# Nanobody mutations at the surface of a DUF4625 protein

The target was a DUF4625 domain-containing protein from Bacteroidota.

Target sequence: MQKIYLCLILASTLLSCSADDEKVSEVSILVANESLYDFKNVIVNSASGTKDFENIDSQDSSPYQVFESAYRYAFIELQIDGKTYTMQPIDYVGETPLEDGFYTYIINANDSQDQYGKLSLTLRND

Starting nanobody, numbered sequentially along the chain: DVQLQESGGGLVQAGGSLRLSCAASGSVSSFYSLGWWRQAPGKEREFVARIIFSEIIRLADSVKGRFTISIDSAENTLALQMNRLKPEDTAVYYCFAQDWPEYWGQGTQVTVSS

Backbone model:
Amino acid sequence: MQKIYLCLILASTLLSCSADDEKVSEVSILVANESLYDFKNVIVNSASGTKDFENIDSQDSSPYQVFESAYRYAFIELQIDGKTYTMQPIDYVGETPLEDGFYTYIINANDSQDQYGKLSLTLRND
Amino acid sequence: DVQLQESGGGLVQAGGSLRLSCAASGSVSSFYSLGWWRQAPGKEREFVARIIFSEIIRLADSVKGRFTISIDSAENTLALQMNRLKPEDTAVYYCFAQDWPEYWGQGTQVTVSS
Repeated sequence: MQKIYLCLILASTLLSCSADDEKVSEVSILVANESLYDFKNVIVNSASGTKDFENIDSQDSSPYQVFESAYRYAFIELQIDGKTYTMQPIDYVGETPLEDGFYTYIINANDSQDQYGKLSLTLRND
Repeated sequence: DVQLQESGGGLVQAGGSLRLSCAASGSVSSFYSLGWWRQAPGKEREFVARIIFSEIIRLADSVKGRFTISIDSAENTLALQMNRLKPEDTAVYYCFAQDWPEYWGQGTQVTVSS
């Protein structure tokens, strides 16, 4: 936001101006569908925010979207053939947030019809 | 234990509007998903609208452009604004909330006369 006027002029002040400089976390995440199924209405919630990744055909990937913070796993909801499947973390206790950077949530799906057992997720650093 | 109570149903002429409300015994913002389903006589219950993490809105194609779903944080209610009502919108409308498991209200009748 108003970052420029703070830093360029003041070698002696070195630092902060009145704007609340905060580190804008840039954990960029895309979803890769490595399953044999087309995913519809893909939602990812990282506890810091929710992103709509829309539809992702089998073997395709979404564009990156930016989260303020994210973990090696997340809340995922999607539909396959009109049926809703989820991955629901209990919590993030004991987890360290991902460092800023680019990551992929690789989602696969087995043949189960269980709402909570069909999806699997693997994190990839990009 | 979550209790949901719908209100605002009634009789309206085609082209009219109604606003449904759903009150919850807990905070509506604590559910990951809130929404509305409806059931017409002799039909299966069908999806109408949902709001996910208070951010993402999904609407059935049959109501897109006519219905709006929202959360009123001050009143702690979920609302469904129904405009340009048609006779085929006649149904019992059910509020639901999802946080594991799903919770359902008892329903409110909406009747749209031609």

All structures and binding outcomes here were computed, and none was measured.

## CDR1 and CDR2 against the target's strands

The first mutant put asparagine in place of the binder's Arg50, valine in place of Glu55 and leucine in place of Arg58. In CDR2, Arg50 had formed a salt bridge with target Glu77, and Glu55 a hydrogen bond with target Thr50. Arg58 had paired with target Asp52 while lying against Asn41 and Ile43. In summary, the prediction was a large setback. No reliable pose emerged, probably because the neutral replacements gave up both salt bridges.

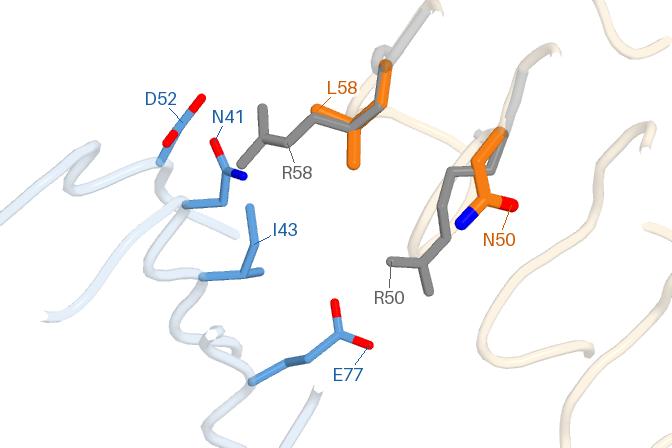
Leucine in place of Arg58 and asparagine in place of Arg50, overlaid on the earlier pose, with old side chains gray, new ones orange and target Asn41, Ile43, Asp52 and Glu77 blue. In every panel, a dashed line is a polar contact in that particular model; the text counts only contacts that most of the models share.

Next came phenylalanine in place of Tyr32 and proline in place of Phe53. Tyr32, in CDR1, had rested on target Phe75 and hydrogen-bonded to Glu77, while Phe53 had covered target Asn45, Thr50 and Phe75. Following these mutations, the binder was predicted to bind far less tightly. Its placement became uncertain. Phenylalanine lacks tyrosine's hydroxyl, and proline trades a broad aromatic face for a backbone constraint, so either could have been responsible.

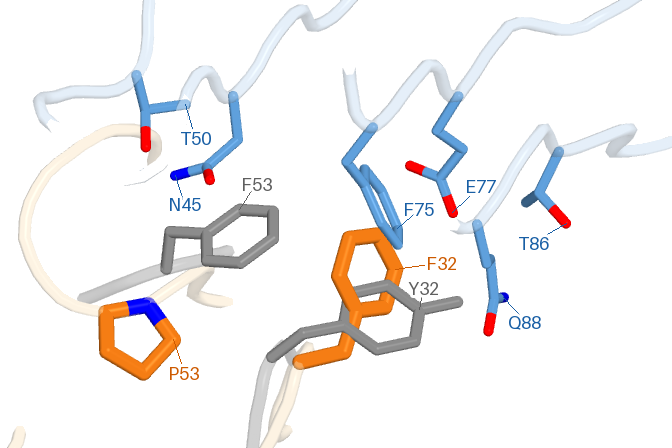
Phenylalanine in place of Tyr32 and proline in place of Phe53, overlaid on the earlier pose near target Asn45, Thr50, Phe75 and Glu77.

Phenylalanine in place of Tyr32 was then paired with lysine in place of Arg58, altering the partners of target Glu77 and Asp52. Had the binder taken on both, the predicted result would have been a severe loss of binding. The complex could not be modelled with confidence. Since lysine kept the positive charge, the missing hydroxyl was the likelier cause, though it was not isolated.

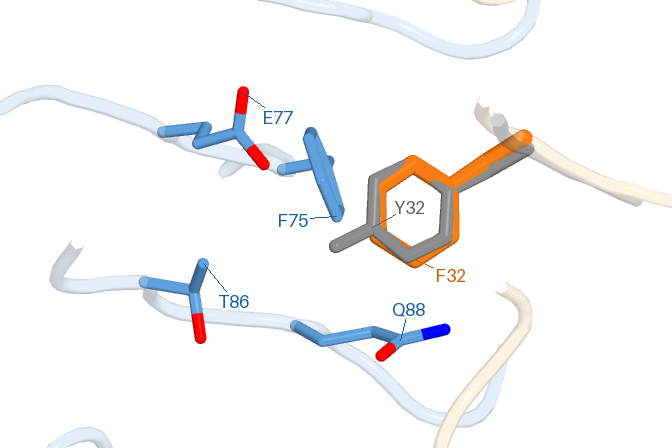
Phenylalanine in place of Tyr32, with target Phe75, Glu77, Thr86 and Gln88.

Another mutant carried glutamine in place of Arg50, leucine in place of Ile56 and tyrosine in place of Arg58. Between the two salt-bridging arginines, Ile56 had touched target Ile43 and Asp52. The combination was expected to weaken binding greatly. It gave no dependable pose, plausibly because polar but uncharged side chains could not stand in for cations beside the target's carboxylates.

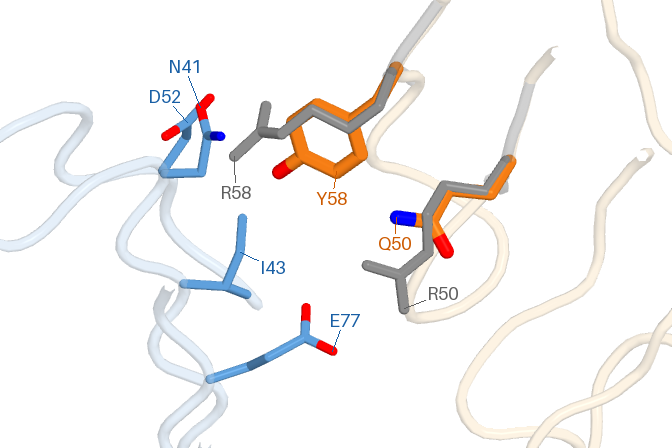
Tyrosine in place of Arg58 and glutamine in place of Arg50, overlaid on the earlier pose near target Ile43, Asp52 and Glu77.

Threonine in place of Tyr32 came with proline in place of both Arg50 and Ile56, residues that had together contacted target Phe75, Glu77, Ile43 and Asp52. In the model, this variant engaged the target far less strongly than the running best, still the starting design. No trustworthy arrangement was found. Target Glu77 had lost both its partners, and the prolines may also have distorted CDR2.

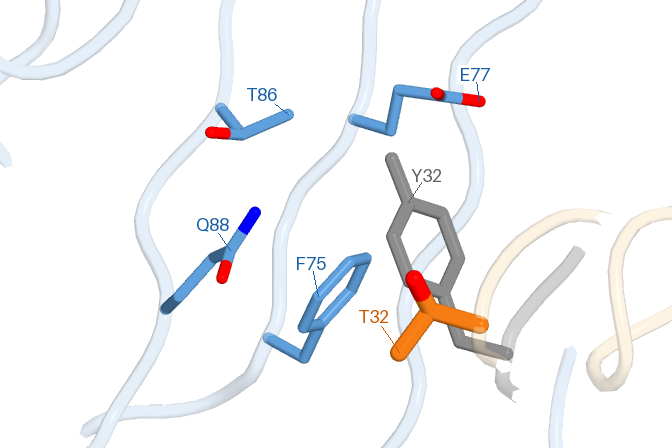
Threonine in place of Tyr32, overlaid on the earlier pose near target Phe75 and Glu77.

## CDR3 and the target's loops

In CDR3, glycine in place of Asp99 was combined with aspartate in place of Pro101. Neither original residue had kept a steady contact with the target. The computed verdict was an improvement, and this mutant became the running best.

The pose shifted, the backbone of Gly99 hydrogen-bonded to target Gln88, and the binder's Tyr32 gained contact with that same glutamine. Asp101 still had no regular partner. Adding glycine and removing proline may have let the loop settle against the target, although the two effects could not be separated.

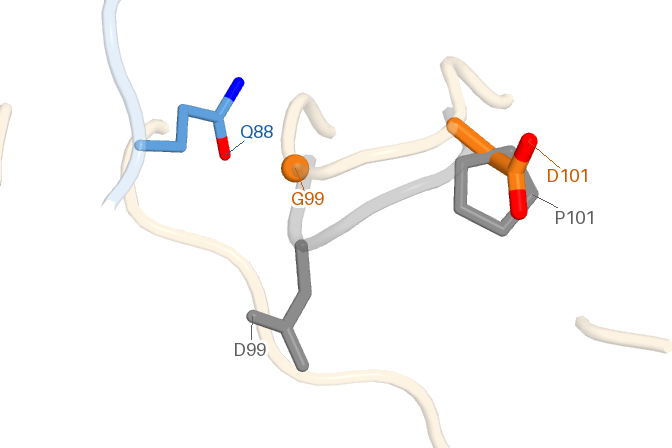
Glycine in place of Asp99 and aspartate in place of Pro101, with target Gln88.

## CDR2 along target Thr50 and Asp52

The new running best received arginine in place of Glu55 and aspartate in place of Arg58. Glu55 had hydrogen-bonded to the backbone and side chain of target Thr50, and Arg58 had met target Asn41 and Asp52. After these charge reversals, much looser binding was predicted. The binder had no clear pose. Asp58 would presumably have repelled target Asp52, while arginine could not accept hydrogen bonds as glutamate had.

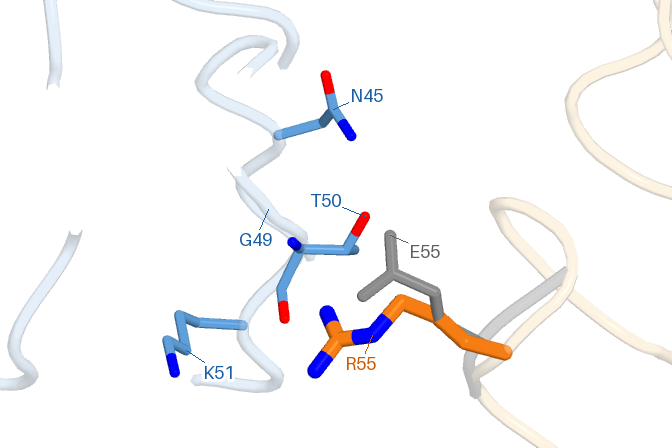
Arginine in place of Glu55, overlaid on the earlier pose near target Gly49, Thr50 and Lys51.

Valine in place of Phe53 was tried with asparagine in place of Ile56. Phe53 had lain across target Asn45, Thr50 and Phe75, and Ile56 across target Ile43, Thr50 and Asp52. Adopting the pair would have brought a large loss of predicted binding. The docking was unreliable, perhaps because a smaller residue and a polar one left too little nonpolar surface against the strands.

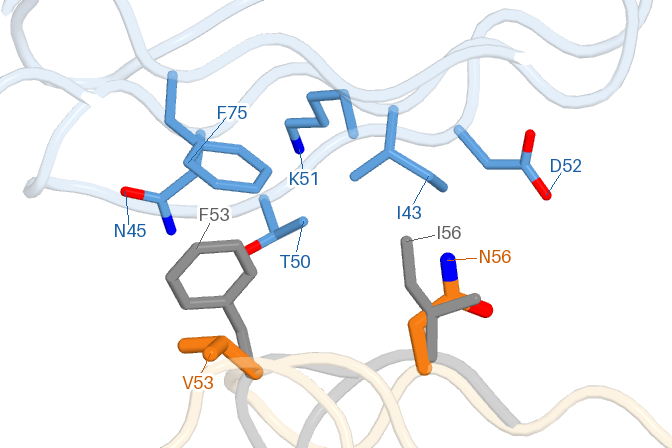
Valine in place of Phe53 and asparagine in place of Ile56, overlaid on the earlier pose near target Ile43, Thr50 and Phe75.

## Contacts across the three binder loops

The next mutant had threonine in place of Val28, lysine in place of Arg58 and leucine in place of Trp100. Val28 had made no lasting contact, and Arg58 had touched target Asn41 and paired with Asp52. Trp100 had leaned on target Gln88 and Tyr116, with a backbone hydrogen bond to the latter. These mutations were expected to improve binding, and all three were carried forward.

In a shifted pose, Lys58 kept the salt bridge and added a hydrogen bond to target Asn41. Leu100 retained only the backbone bond, Thr28 had no steady partner, and Ile56 lost touch with target Ile43. The new hydrogen bond may have helped, but with packing also lost, the contacts explained the gain only partly. Lysine's acceptability here strengthened the suspicion that its earlier pairing with Phe32 had suffered from the missing hydroxyl.

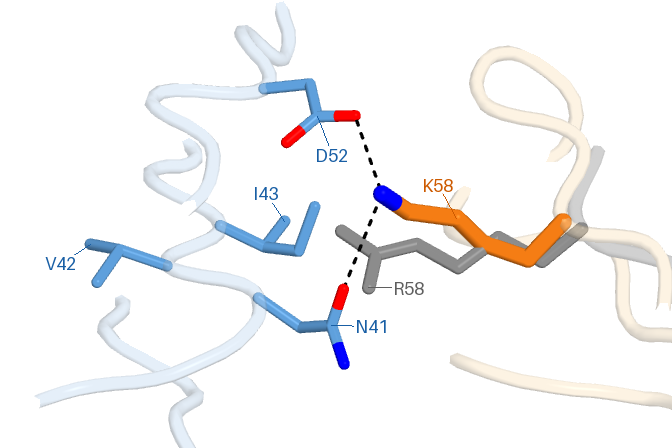
Lysine in place of Arg58, with target Asn41, Val42, Ile43 and Asp52.

Phenylalanine in place of Tyr32 returned, now with isoleucine in place of Phe53. Tyr32 had contacted target Phe75, Glu77 and Gln88, hydrogen-bonding to the glutamate, and Phe53 had still spanned target Asn45, Thr50 and Phe75. The modelled variant held the target much less strongly than the running best did. Its pose was unresolved, suggesting that hydrophobicity alone could not replace the hydroxyl, the flat ring at 53, or both.

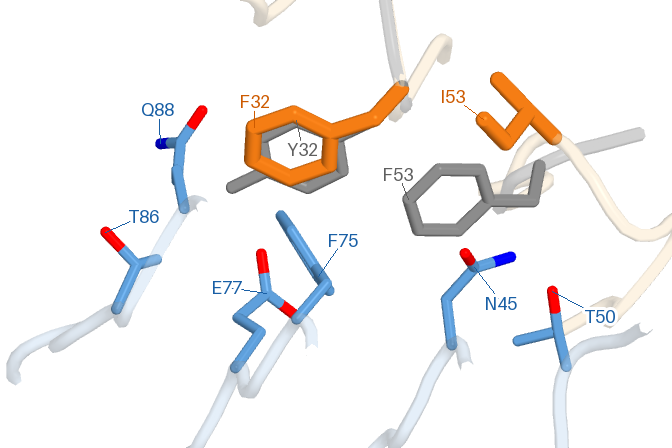
Phenylalanine in place of Tyr32 and isoleucine in place of Phe53, overlaid on the earlier pose near target Asn45, Phe75 and Glu77.

Tyrosine in place of Lys58 was joined by isoleucine in place of Gly99. The lysine had bonded to target Asn41 and Asp52, and the glycine's backbone to target Gln88. Overall, this was a major predicted setback. No credible complex formed in the model. Tyrosine removed a salt bridge, and a branched side chain at 99 may have hindered the backbone's approach.

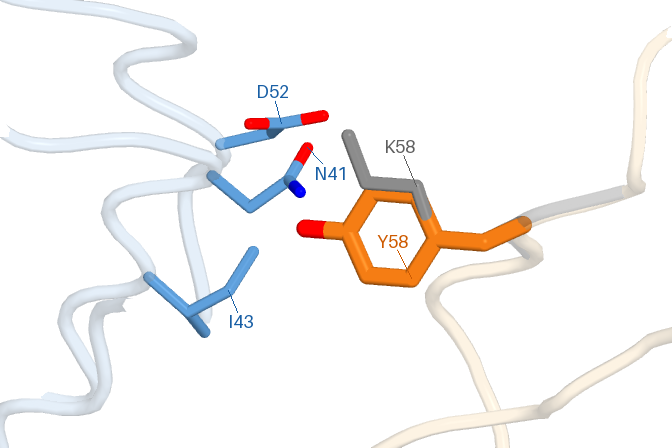
Tyrosine in place of Lys58, overlaid on the earlier pose near target Asn41, Ile43 and Asp52.

Leucine in place of Ile56 then came with lysine in place of Gln98. Ile56 had rested on target Thr50 and Asp52, whereas Gln98 had only grazed target Glu77 and Gln115. With these mutations, the binder was predicted to bind more tightly, and it became the running best.

Leu56 reached target Ile43 while keeping both earlier contacts, and Lys98 hydrogen-bonded to target Gln115. Elsewhere, Leu100 settled against target Tyr116, and Phe53 drew away from target Thr50. Leucine's branching farther from the backbone and lysine's longer reach could each have contributed.

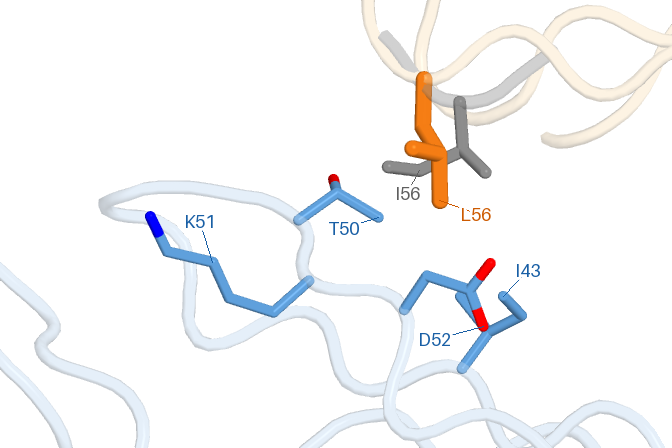
Leucine in place of Ile56, with target Ile43, Thr50, Lys51 and Asp52.

## Around target Glu77 and Asp52

Valine in place of Tyr32 was combined with tyrosine in place of Lys58. The former residue had contacted target Phe75, Glu77 and Gln88, and the latter target Asn41 and Asp52. Were both adopted, predicted binding would have fallen sharply. The model offered no convincing pose, probably because each acidic target residue lost a partner and valine could not fill the ring's space.

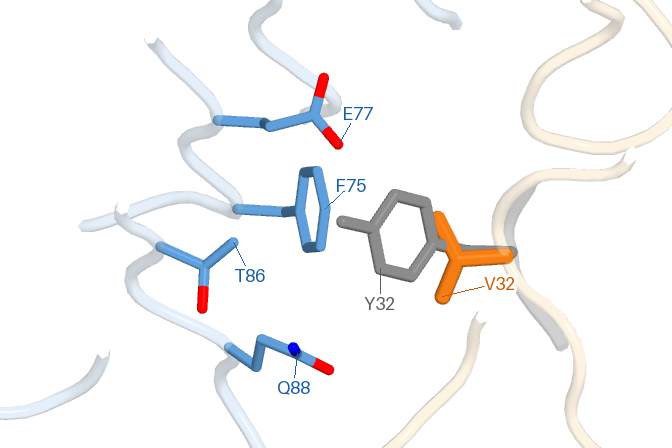
Valine in place of Tyr32, overlaid on the earlier pose near target Phe75, Glu77 and Gln88.

A further mutant placed tyrosine in place of Arg50, serine in place of Lys98 and arginine in place of Gly99. The originals had bonded to target Glu77, Gln115 and Gln88, respectively. This set was expected to weaken binding substantially. No pose could be trusted. The salt bridge was gone, serine was probably too short to reach, and arginine may have crowded CDR3.

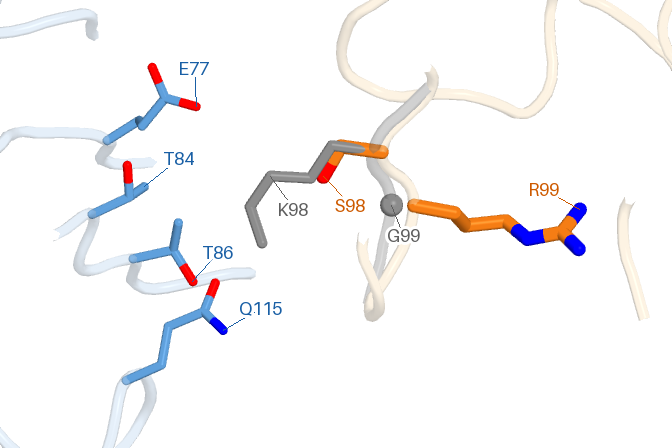
Serine in place of Lys98 and arginine in place of Gly99, overlaid on the earlier pose near target Glu77, Thr86 and Gln115.

Tyrosine in place of Phe53 accompanied threonine in place of Lys58. Phe53 had sat against target Asn45 and Phe75, while Lys58 had linked target Asn41 and Asp52. By prediction, this variant engaged the target far more weakly than the running best. Its position was left uncertain. Losing the charge at 58 could have sufficed, so the added hydroxyl at 53 could not be judged.

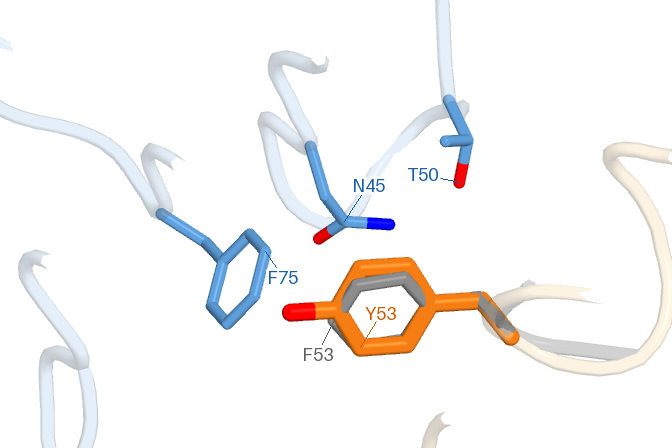
Tyrosine in place of Phe53, overlaid on the earlier pose near target Asn45, Thr50 and Phe75.

Isoleucine in place of Leu56 and arginine in place of Lys58 restored two starting residues. Leu56 had touched target Ile43, Thr50 and Asp52, and Lys58 had bonded to target Asn41 and Asp52. The computed outcome was a large setback.

Arg58 kept both bonds and added packing against target Asn41 and Ile43, and Phe53 regained target Thr50. Ile56, however, touched only target Ile43. That narrower contact may have mattered, but the contacts did not account for so large a drop.

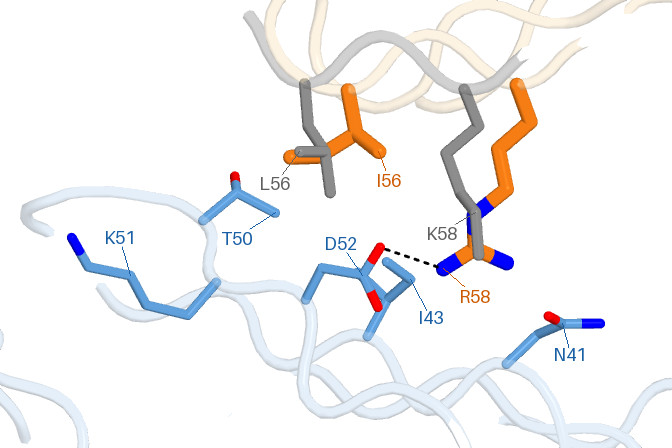
Arginine in place of Lys58 and isoleucine in place of Leu56, with target Asn41, Ile43, Thr50 and Asp52.

## The interface as a whole

The best design overall carried Thr28, Leu56, Lys58, Lys98, Gly99, Leu100 and Asp101. Its predicted binding was far better than the starting design's, and its interface was modelled with confidence.

Final sequence: DVQLQESGGGLVQAGGSLRLSCAASGSTSSFYSLGWWRQAPGKEREFVARIIFSELIKLADSVKGRFTISIDSAENTLALQMNRLKPEDTAVYYCFAKGLDEYWGQGTQVTVSS

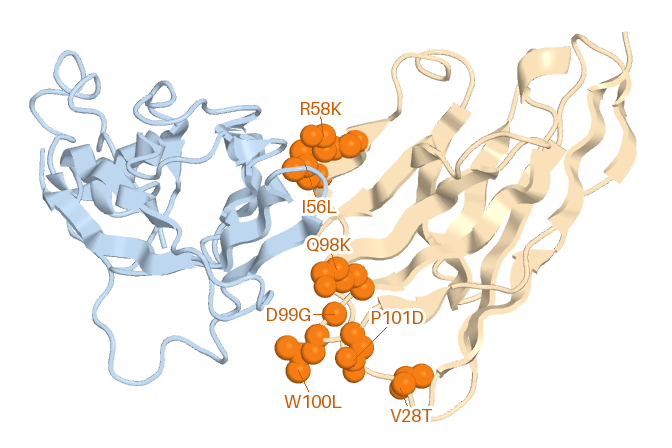
The final complex, with the target pale blue, the binder pale orange and side chains that differ from the start as orange spheres.

The predictions favored a positive partner for each of two target carboxylates: binder Arg50 for Glu77, and binder Lys58 for Asp52, with a further hydrogen bond to target Asn41. Tyrosine at 32 supplied both a ring against target Phe75 and a hydroxyl for Glu77. Along the strands, the favored binder offered nonpolar Ile52 and Leu56 to target Ile43, aromatic Phe53 to target Asn45 and Phe75, and hydrogen-bond-accepting Glu55 to target Thr50.

In CDR3, the predictions favored a long donor at 98 for target Gln115, glycine at 99 for a backbone bond to target Gln88, and leucine at 100 beside target Tyr116. They disfavored mutants that removed either positive charge from CDR2, replaced Tyr32 or Phe53, put proline into CDR2 or added bulk at 99. Because every mutant combined several mutations, these preferences remained inferences about individual positions.